Side-chain swaps in a nanobody against 5-formyltetrahydrofolate cyclo-ligase

The target is 5-formyltetrahydrofolate cyclo-ligase from Gammaproteobacteria: MPALRRSLRAGRRQIGRSARRLAAAAVARKLSTLPAFQRASRVAGYWPADGEIDPLPALARAFVAGKACYLPVLCPQRDGHLHFAPWWPGAPLRRNRFGIAEPLVPRREWLAPRMLDLVLLPLVGFDMAGNRLGMGGGYYDRSFAFLRPGCWHRPRLVGVAFDRQRVEGLPRRAWDVPLDAVITERHRHLFGLL

The starting binder is a nanobody, numbered sequentially along its chain: QVQLVESGGGMVQPGGSLRLSCAASGFTFSDYWMSWVRRAPGKGPEWVSVISKDGSNTSYADSVEGRFTISRDNAKNTLYLQMNSLKPEDTALYYCARISYLPGGPAALYWGQGTQVTVSS

Backbone model:
């Protein structure tokens, strides 16, 4: 896994600025046609880092369309877990201890993961079984562990990636939470009914 | 009751300029972040610009950065958008919007009625 992770990250970083902008716009268009996304009232994205495809154009569209939008914040009470803070385009941000931007919004406004309808997740790799390769911190798997017992409630987990990040046969461990879909600049890869 | 009334739209040739205004009433204007949003023909809404409560922080969509300037006058309860070097793709209905957020609910953008900007040869 470390070698695959390094290779995919290197490839992702090599994608040029123009292609990234076009890919972000294409993802935003594809998300706007996804029924689960259309129905969602509370949508989380992520702040892109390390060559990740940028979901913020899609999130900005969602916000102006009347959806409540969120970005992840580190949960102060449970290490290794996320909560979600309100976000809007241009919202004030503070970098956390990992250098990732978080909305500078009072904690009373934060949501627990189970309060969301749909979550856009970053990933390093994905397969057609809905498995994903992340950065190895386990924050999303821990934060959405409540989805594992087969109580297929909200939120829906939608990966956002460049299509080149598709691979074969990623391992699935007992604590992994699978994706419902991956949206790329080229395709909507659906792994269930959405 | 909250009111946002946009004005200053019109027809202009490419390369021209317009200044939009938004008169706000029914709420404490200086307590809110404000935004401009536009809707081009046949397209969904697009965020254009945002300004902080005191005007000290501004942000712009990539498509308008360097050409548009958002500003506010809290004493007059007015939001502005100066639009320079206008292009045909800037043709849209422009809305003034108040940004507010309620815990556990959808984001509360309160919209004005819009002012039409048309850029054509």
């Amino acid at each position: 896994m470390p070698a695959l992770r390094r290779s995919l990250r290197a490839g992702r970083r090599q994608i040029g600025r123009s292609a990234r902008r076009l890919a972000a716009a294409a993802v935003a268009r594809k998300l706007s046609t996804l029924p689960a996304f259309q129905r969602a009232s509370r949508v989380a994205g992520y702040w892109p880092a390390d060559g990740e495809i940028d979901p913020l154009p899609a999130l900005a569209r969602a916000f102006v369309a009347g959806k409540a939008c969120y970005l992840p914040v580190l949960c102060p009470q449970r290490d290794g877990h996320l909560h979600f803070a309100p976000w809007w385009p241009g919202a004030p941000l503070r970098r956390n201890r990992f250098g990732i931007a978080e909305p500078l919004v009072p904690r009373r406004e934060w949501l627990a993961p189970r309060m969301l309808d749909l979550v856009l997740l970053p990933l390093v790799g994905f397969d057609m079984a809905g498995n994903r390769l992340g950065m190895g911190g386990g924050y999303y798997d821990r934060s959405f562990a409540f989805l594992r017992p087969g109580c297929w409630h909200r939120p829906r987990l939608v990966g956002v990636a460049f299509d080149r990040q598709r691979v074969e046969g990623l391992p699935r461990r007992a604590w992994d939470v699978p994706l419902d879909a991956v949206i790329t600049e080229r395709h909507r890869h659906l792994f269930g009914l959405l | 009751q909250v009111q946002l009334v946009e004005s200053g739209g019109g027809m202009v040739q490419p390369g021209g300029s317009l200044r939009l205004s938004c008169a706000a009433s029914g709420f404490t204007f200086s307590d809110y972040w404000m935004s401009w949003v536009r809707r081009a023909p046949g397209k969904g809404p697009e965020w254009v610009s945002v300004i902080s409560k005191d005007g000290s922080n501004t942000s712009y969509a990539d498509s308008v950065e360097g050409r548009f300037t958002i500003s506010r006058d809290n004493a007059k309860n007015t939001l502005y958008l100066q639009m320079n070097s206008l292009k045909p793709e800037d043709t849209a209905l422009y809305y003034c919007a108040r940004i507010s957020y309620l815990p556990g609910g959808p984001a509360a953008l309160y919209w004005g009625q819009g002012t039409q900007v048309t850029v054509s040869s």

Every structure and binding effect described here is computed, and none has been measured.

Does L109F strengthen or weaken the complex? In the starting nanobody, Leu109 sits in the CDR3 loop and rests against the target's Phe63. The prediction is that it does neither, so the start remains the current lead. Phe109 finds no stable partner, but the binder's Trp47 picks up target Val64, and its Pro106 picks up Pro86 and Trp88. Those gains may offset the loss.

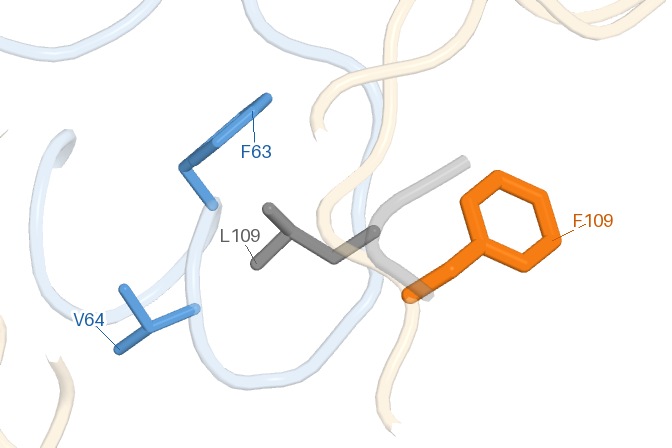
L109F beside target Phe63 and Val64, with the old side chain in gray, the new one in orange and target residues in blue. Dashes in these pictures mark polar contacts in a single prediction; only those that persist from model to model count as bonds in the text.

Does S59H give better affinity than the current lead has? Ser59, in CDR2, only grazes target Gly90. No, predicted affinity is probably poorer. His59 settles against Gly90 and CDR3 adds contacts with target Glu109 and Ala68, but the binder's Val50 loses Gly90. The ring may simply be displacing a useful neighbor.

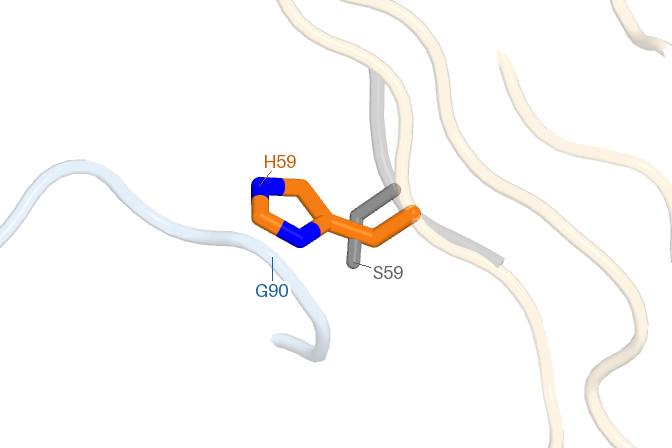
S59H next to target Gly90.

Does V50Q, which replaces the CDR2 valine lying against target Gly90, compromise binding? Yes, severely, according to the prediction. No reliable placement of the binder emerges, so there are no new contacts to inspect. A longer, polar glutamine plausibly fits badly where a compact, nonpolar side chain meets the target's loop.

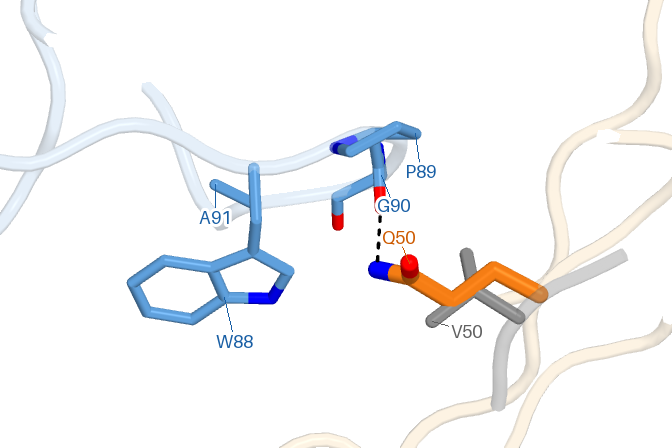
V50Q with target Trp88, Pro89, Gly90 and Ala91.

What would you expect from S59F, another swap of the serine that skims target Gly90? Expect much weaker binding. The modelled complex has no dependable arrangement, and serine stays. Taken with the histidine result, this suggests that position 59 has little room for a ring.

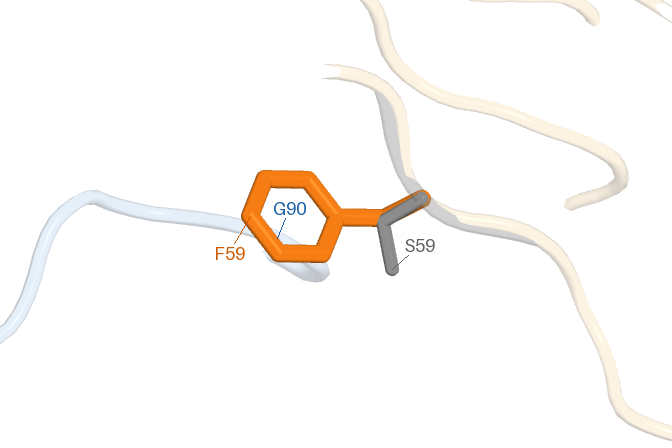
S59F near target Gly90, with the variant laid onto the earlier design's pose.

Do W33Y and Y101I together strengthen or weaken the complex? Trp33 in CDR1 touches target Trp88 and Pro92, while Tyr101 in CDR3 touches Tyr70, Pro86 and Glu109. They are predicted to strengthen it, and this design becomes the current lead.

Tyr33 keeps the tryptophan's partners, and Ile101 meets target Trp88, Val105 and Glu109. The binder shifts, bringing its Val50 onto Pro89 and its Ala107 onto Trp88, while its Gly105 backbone hydrogen-bonds to Glu109. Smaller side chains may let it seat better, though neither swap can be credited alone.

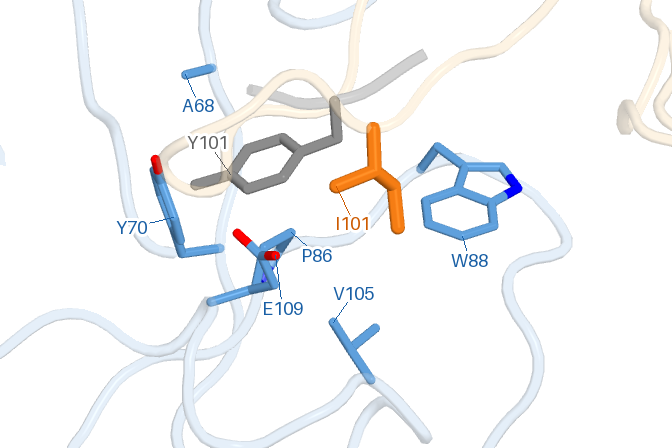
Y101I among target Ala68, Tyr70, Pro86, Trp88, Val105 and Glu109.

Does L109F give better affinity in this new setting, where the binder's Leu109 touches both Phe63 and Val64 on a target helix? No, predicted affinity is far poorer. Phe109 reaches the same residues, but the binder's Val50 comes off target Pro89. That hardly explains so large a drop. Still, a swap that looks harmless in one design can be costly in a close relative.

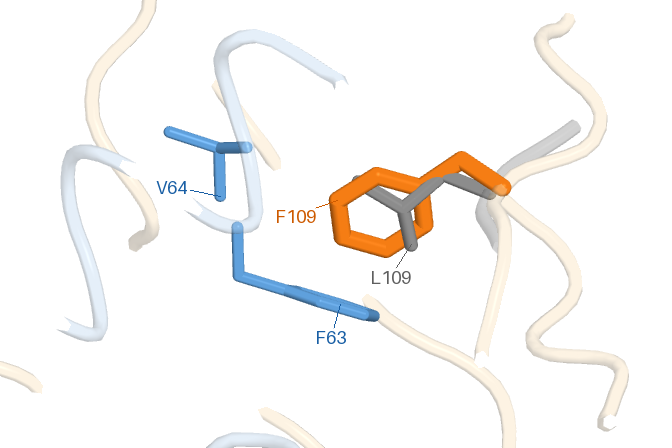
L109F against target Phe63 and Val64.

Does I99M compromise binding relative to the current lead? Ile99, in CDR3, leans on target Trp88. Yes, computed binding is much worse, and the binder's position becomes uncertain. Both side chains are hydrophobic, so shape is the likely issue: branched isoleucine may brace the tryptophan in a way that flexible methionine cannot.

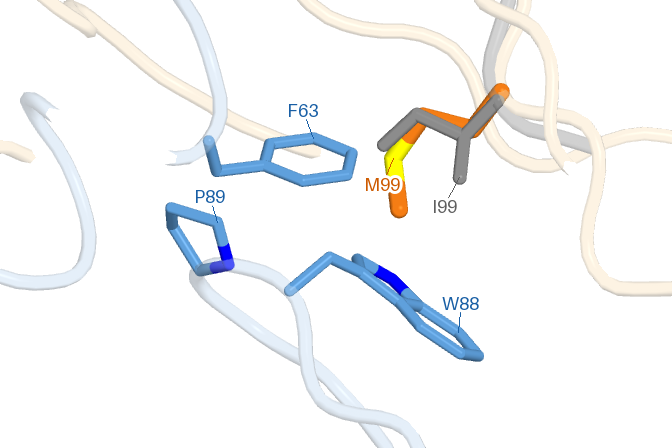
I99M near target Phe63, Trp88 and Pro89, with the variant laid onto the earlier design's pose.

What would you expect if L109Y replaced the leucine resting on target Phe63 and Val64? Expect roughly unchanged binding, which leaves leucine in place. Tyr109 holds the same partners, although the binder's Val37, Val50 and Asp62 lose touch with target Val64, Pro89 and Arg21, respectively. The contacts do not reveal why tyrosine is tolerated here when phenylalanine is not.

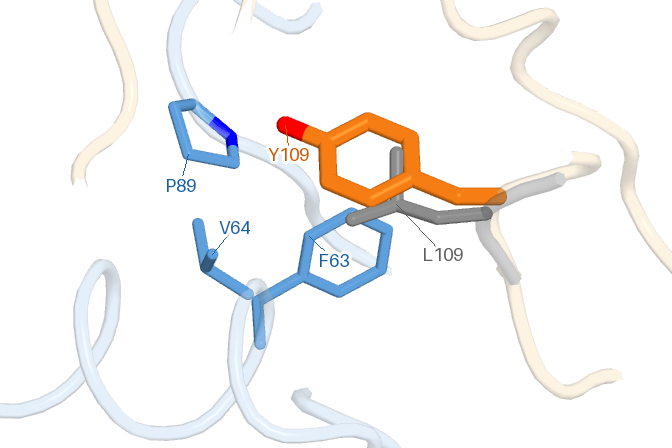
L109Y with target Phe63, Val64 and Pro89.

Does I101M strengthen or weaken the complex? The binder's Ile101 lies against target Trp88, Val105 and Glu109. The swap strengthens the modelled complex and is carried into the current lead. Met101 keeps Glu109 and trades the others for Pro86, while the binder's Pro106 gains target Ala68. An unbranched, flexible chain may follow this patch of target loops more comfortably.

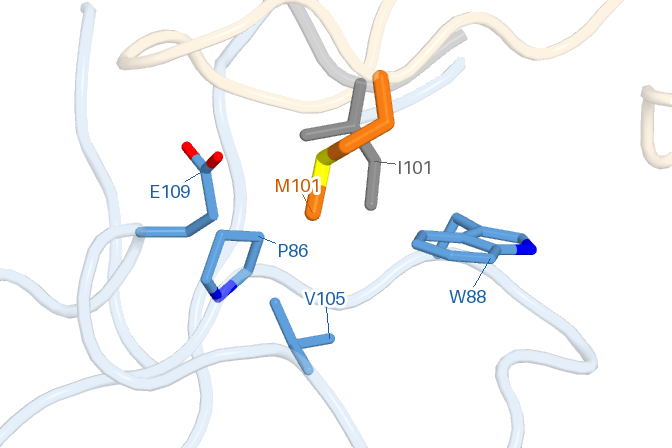
I101M among target Pro86, Trp88, Val105 and Glu109.

Do Y33V and M101A give the binder better affinity? Tyr33 covers target Trp88 and Pro92, and Met101 reaches Pro86 and Glu109. No, the pair gives far poorer predicted affinity. Val33 only brushes Trp88, and Ala101 has no lasting contact. The binder's Ile99 gains target Phe63, but its Val50 loses Pro89. Both replacements look too short for their sites, though their shares of the damage cannot be separated.

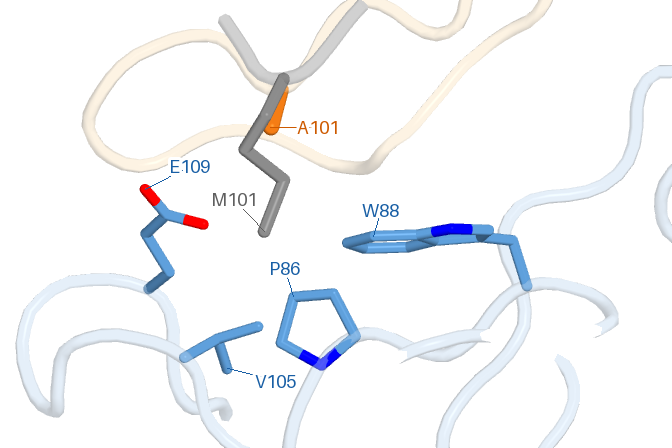
M101A with target Pro86, Trp88, Val105 and Glu109.

Do G104R and G105Y compromise binding? Both of these CDR3 glycines make only glancing contact with target Glu109. Yes, predicted binding falls sharply. Arg104 skims target Arg42, Tyr70, Arg108, Trp110, Leu111 and Met115, and Tyr105 skims Arg42, Ala68 and Tyr70, without either packing firmly. The binder's Asp62 also loses its salt bridge to target Arg21. Glycine allows backbone turns that other residues resist, and the loop may need that freedom at one or both positions.

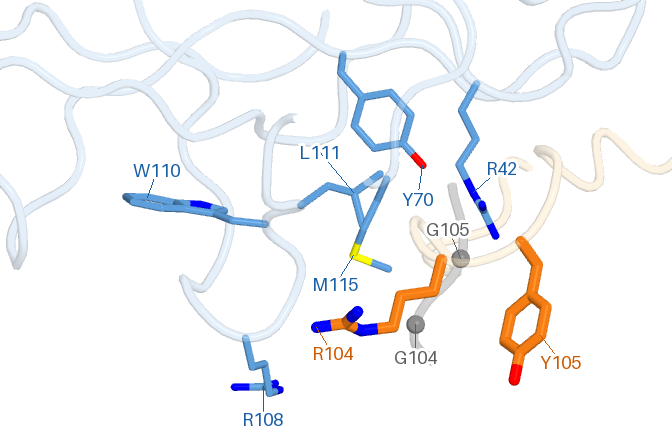
G104R and G105Y near target Arg42, Tyr70, Arg108, Trp110, Leu111 and Met115, with the old binder laid onto the new pose.

What would you expect from L109W, which puts tryptophan where leucine meets target Phe63 and Val64? Expect much weaker binding. Trp109 makes no consistent contact, and the binder's Pro106 and Ala107 let go of target Ala68 and Trp88, respectively. The double ring probably fails to fit against the helix and disturbs the neighboring stretch of CDR3.

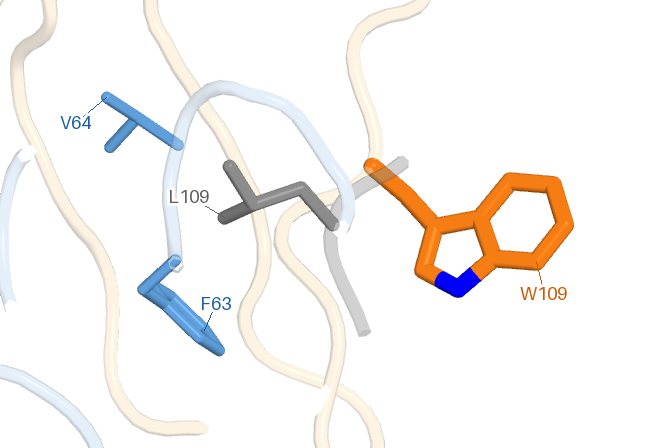
L109W beside target Phe63 and Val64.

Does P106A, at the CDR3 proline that sits on target Ala68, strengthen or weaken the complex? It is predicted to strengthen it, making this design the current lead. Ala106 touches target Ala68 and Tyr70 only lightly, but the backbone of neighboring Gly105 now hydrogen-bonds to Tyr70. Proline restricts the backbone, so removing it may free the loop to form that bond.

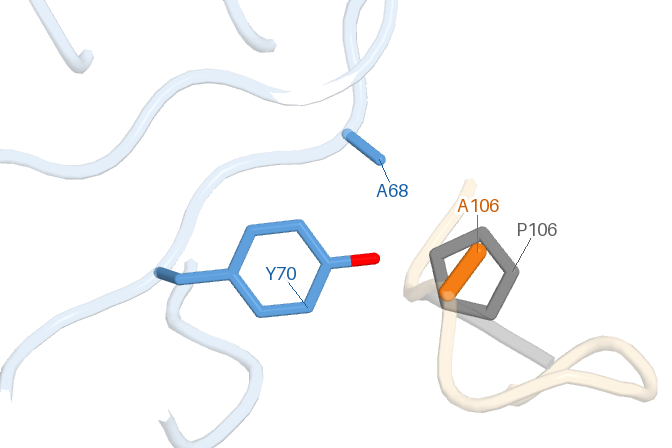
P106A with target Ala68 and Tyr70.

Does A107D give better affinity than the current lead has? Ala107, in CDR3, is tucked against target Phe63 and Trp88. No, computed affinity is far poorer, and no trustworthy binding geometry results. Aspartate would probably have to shed water and bury its charge against aromatic rings that offer little in return.

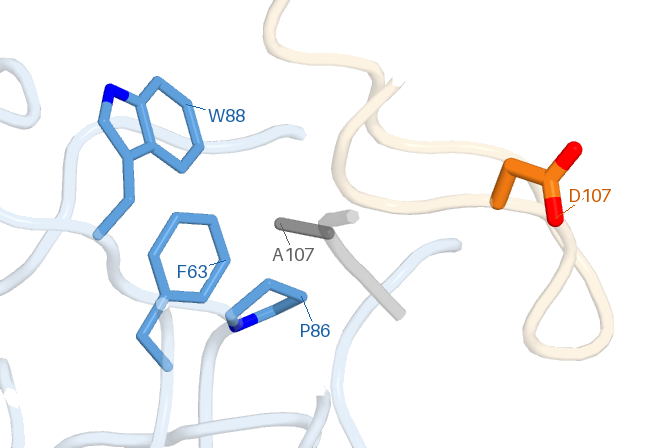
A107D near target Phe63, Pro86 and Trp88, with the variant laid onto the earlier design's pose.

Do L102R and A106P together compromise binding? In CDR3, Leu102 just reaches target Glu109, and Ala106 grazes Ala68 and Tyr70. Yes, predicted binding suffers badly. Arg102 gets no firmer hold on Glu109 despite its opposite charge, and Pro106 returns to Ala68. The binder's Gly104 gains a backbone hydrogen bond to Glu109, while the bond from Gly105 to Tyr70 disappears. This fits the idea that proline constrains the loop, although arginine may share the blame.

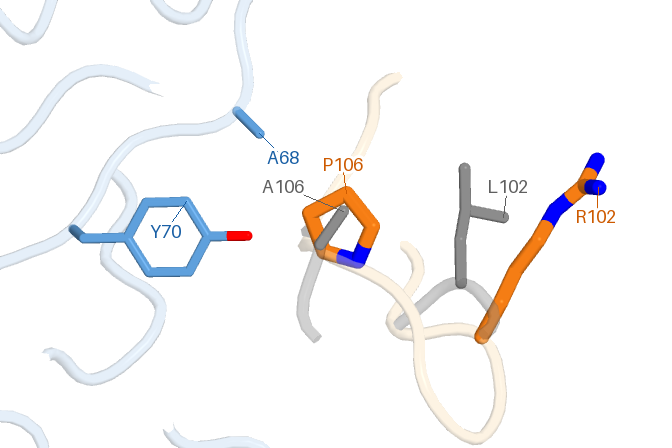
L102R and A106P, shown with target Ala68 and Tyr70.

The best design overall carries W33Y, Y101M and P106A, and is predicted to bind far better than the start, with a confidently modelled interface: QVQLVESGGGMVQPGGSLRLSCAASGFTFSDYYMSWVRRAPGKGPEWVSVISKDGSNTSYADSVEGRFTISRDNAKNTLYLQMNSLKPEDTALYYCARISMLPGGAAALYWGQGTQVTVSS

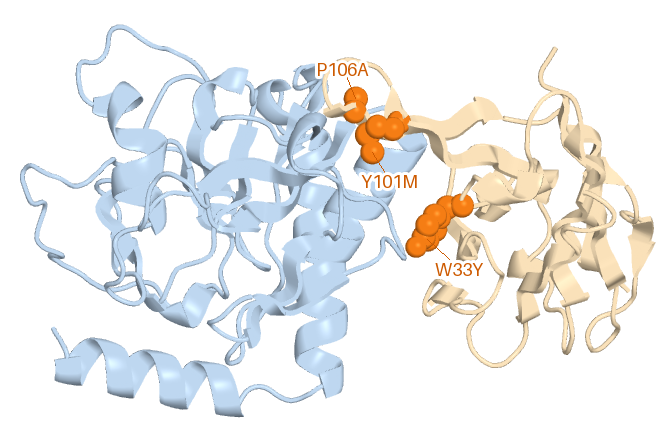
The whole final complex, with the target in pale blue, the binder in pale orange and side chains that differ from the start as orange spheres.

The predictions favor a binder that fits closely over a largely nonpolar patch of the target, formed by helix residues Phe63 and Val64 and the loop from Pro86 to Pro92. The binder's Tyr33, Ile99 and Ala107 gather around Trp88, with Ala107 also meeting Phe63 and Leu109 lying along the helix. The nanobody framework helps too: Val37 and Pro45 rest on target Val64, and Trp47 joins CDR2's Val50 on target Pro89.

On the binder, the favored choices are an aromatic ring at 33, compact valine at 50, branched isoleucine at 99, flexible methionine at 101 and small, uncharged alanine at 107. Leucine is the dependable option at 109, where rings at best match it. Glycines at 104 and 105, followed by alanine, appear to let the backbone reach target Tyr70. The predictions argue against glutamine at 50, rings at 59, methionine at 99, proline at 106 and aspartate at 107, and against shrinking 33 and 101 to valine and alanine together or loading both glycine positions with large side chains.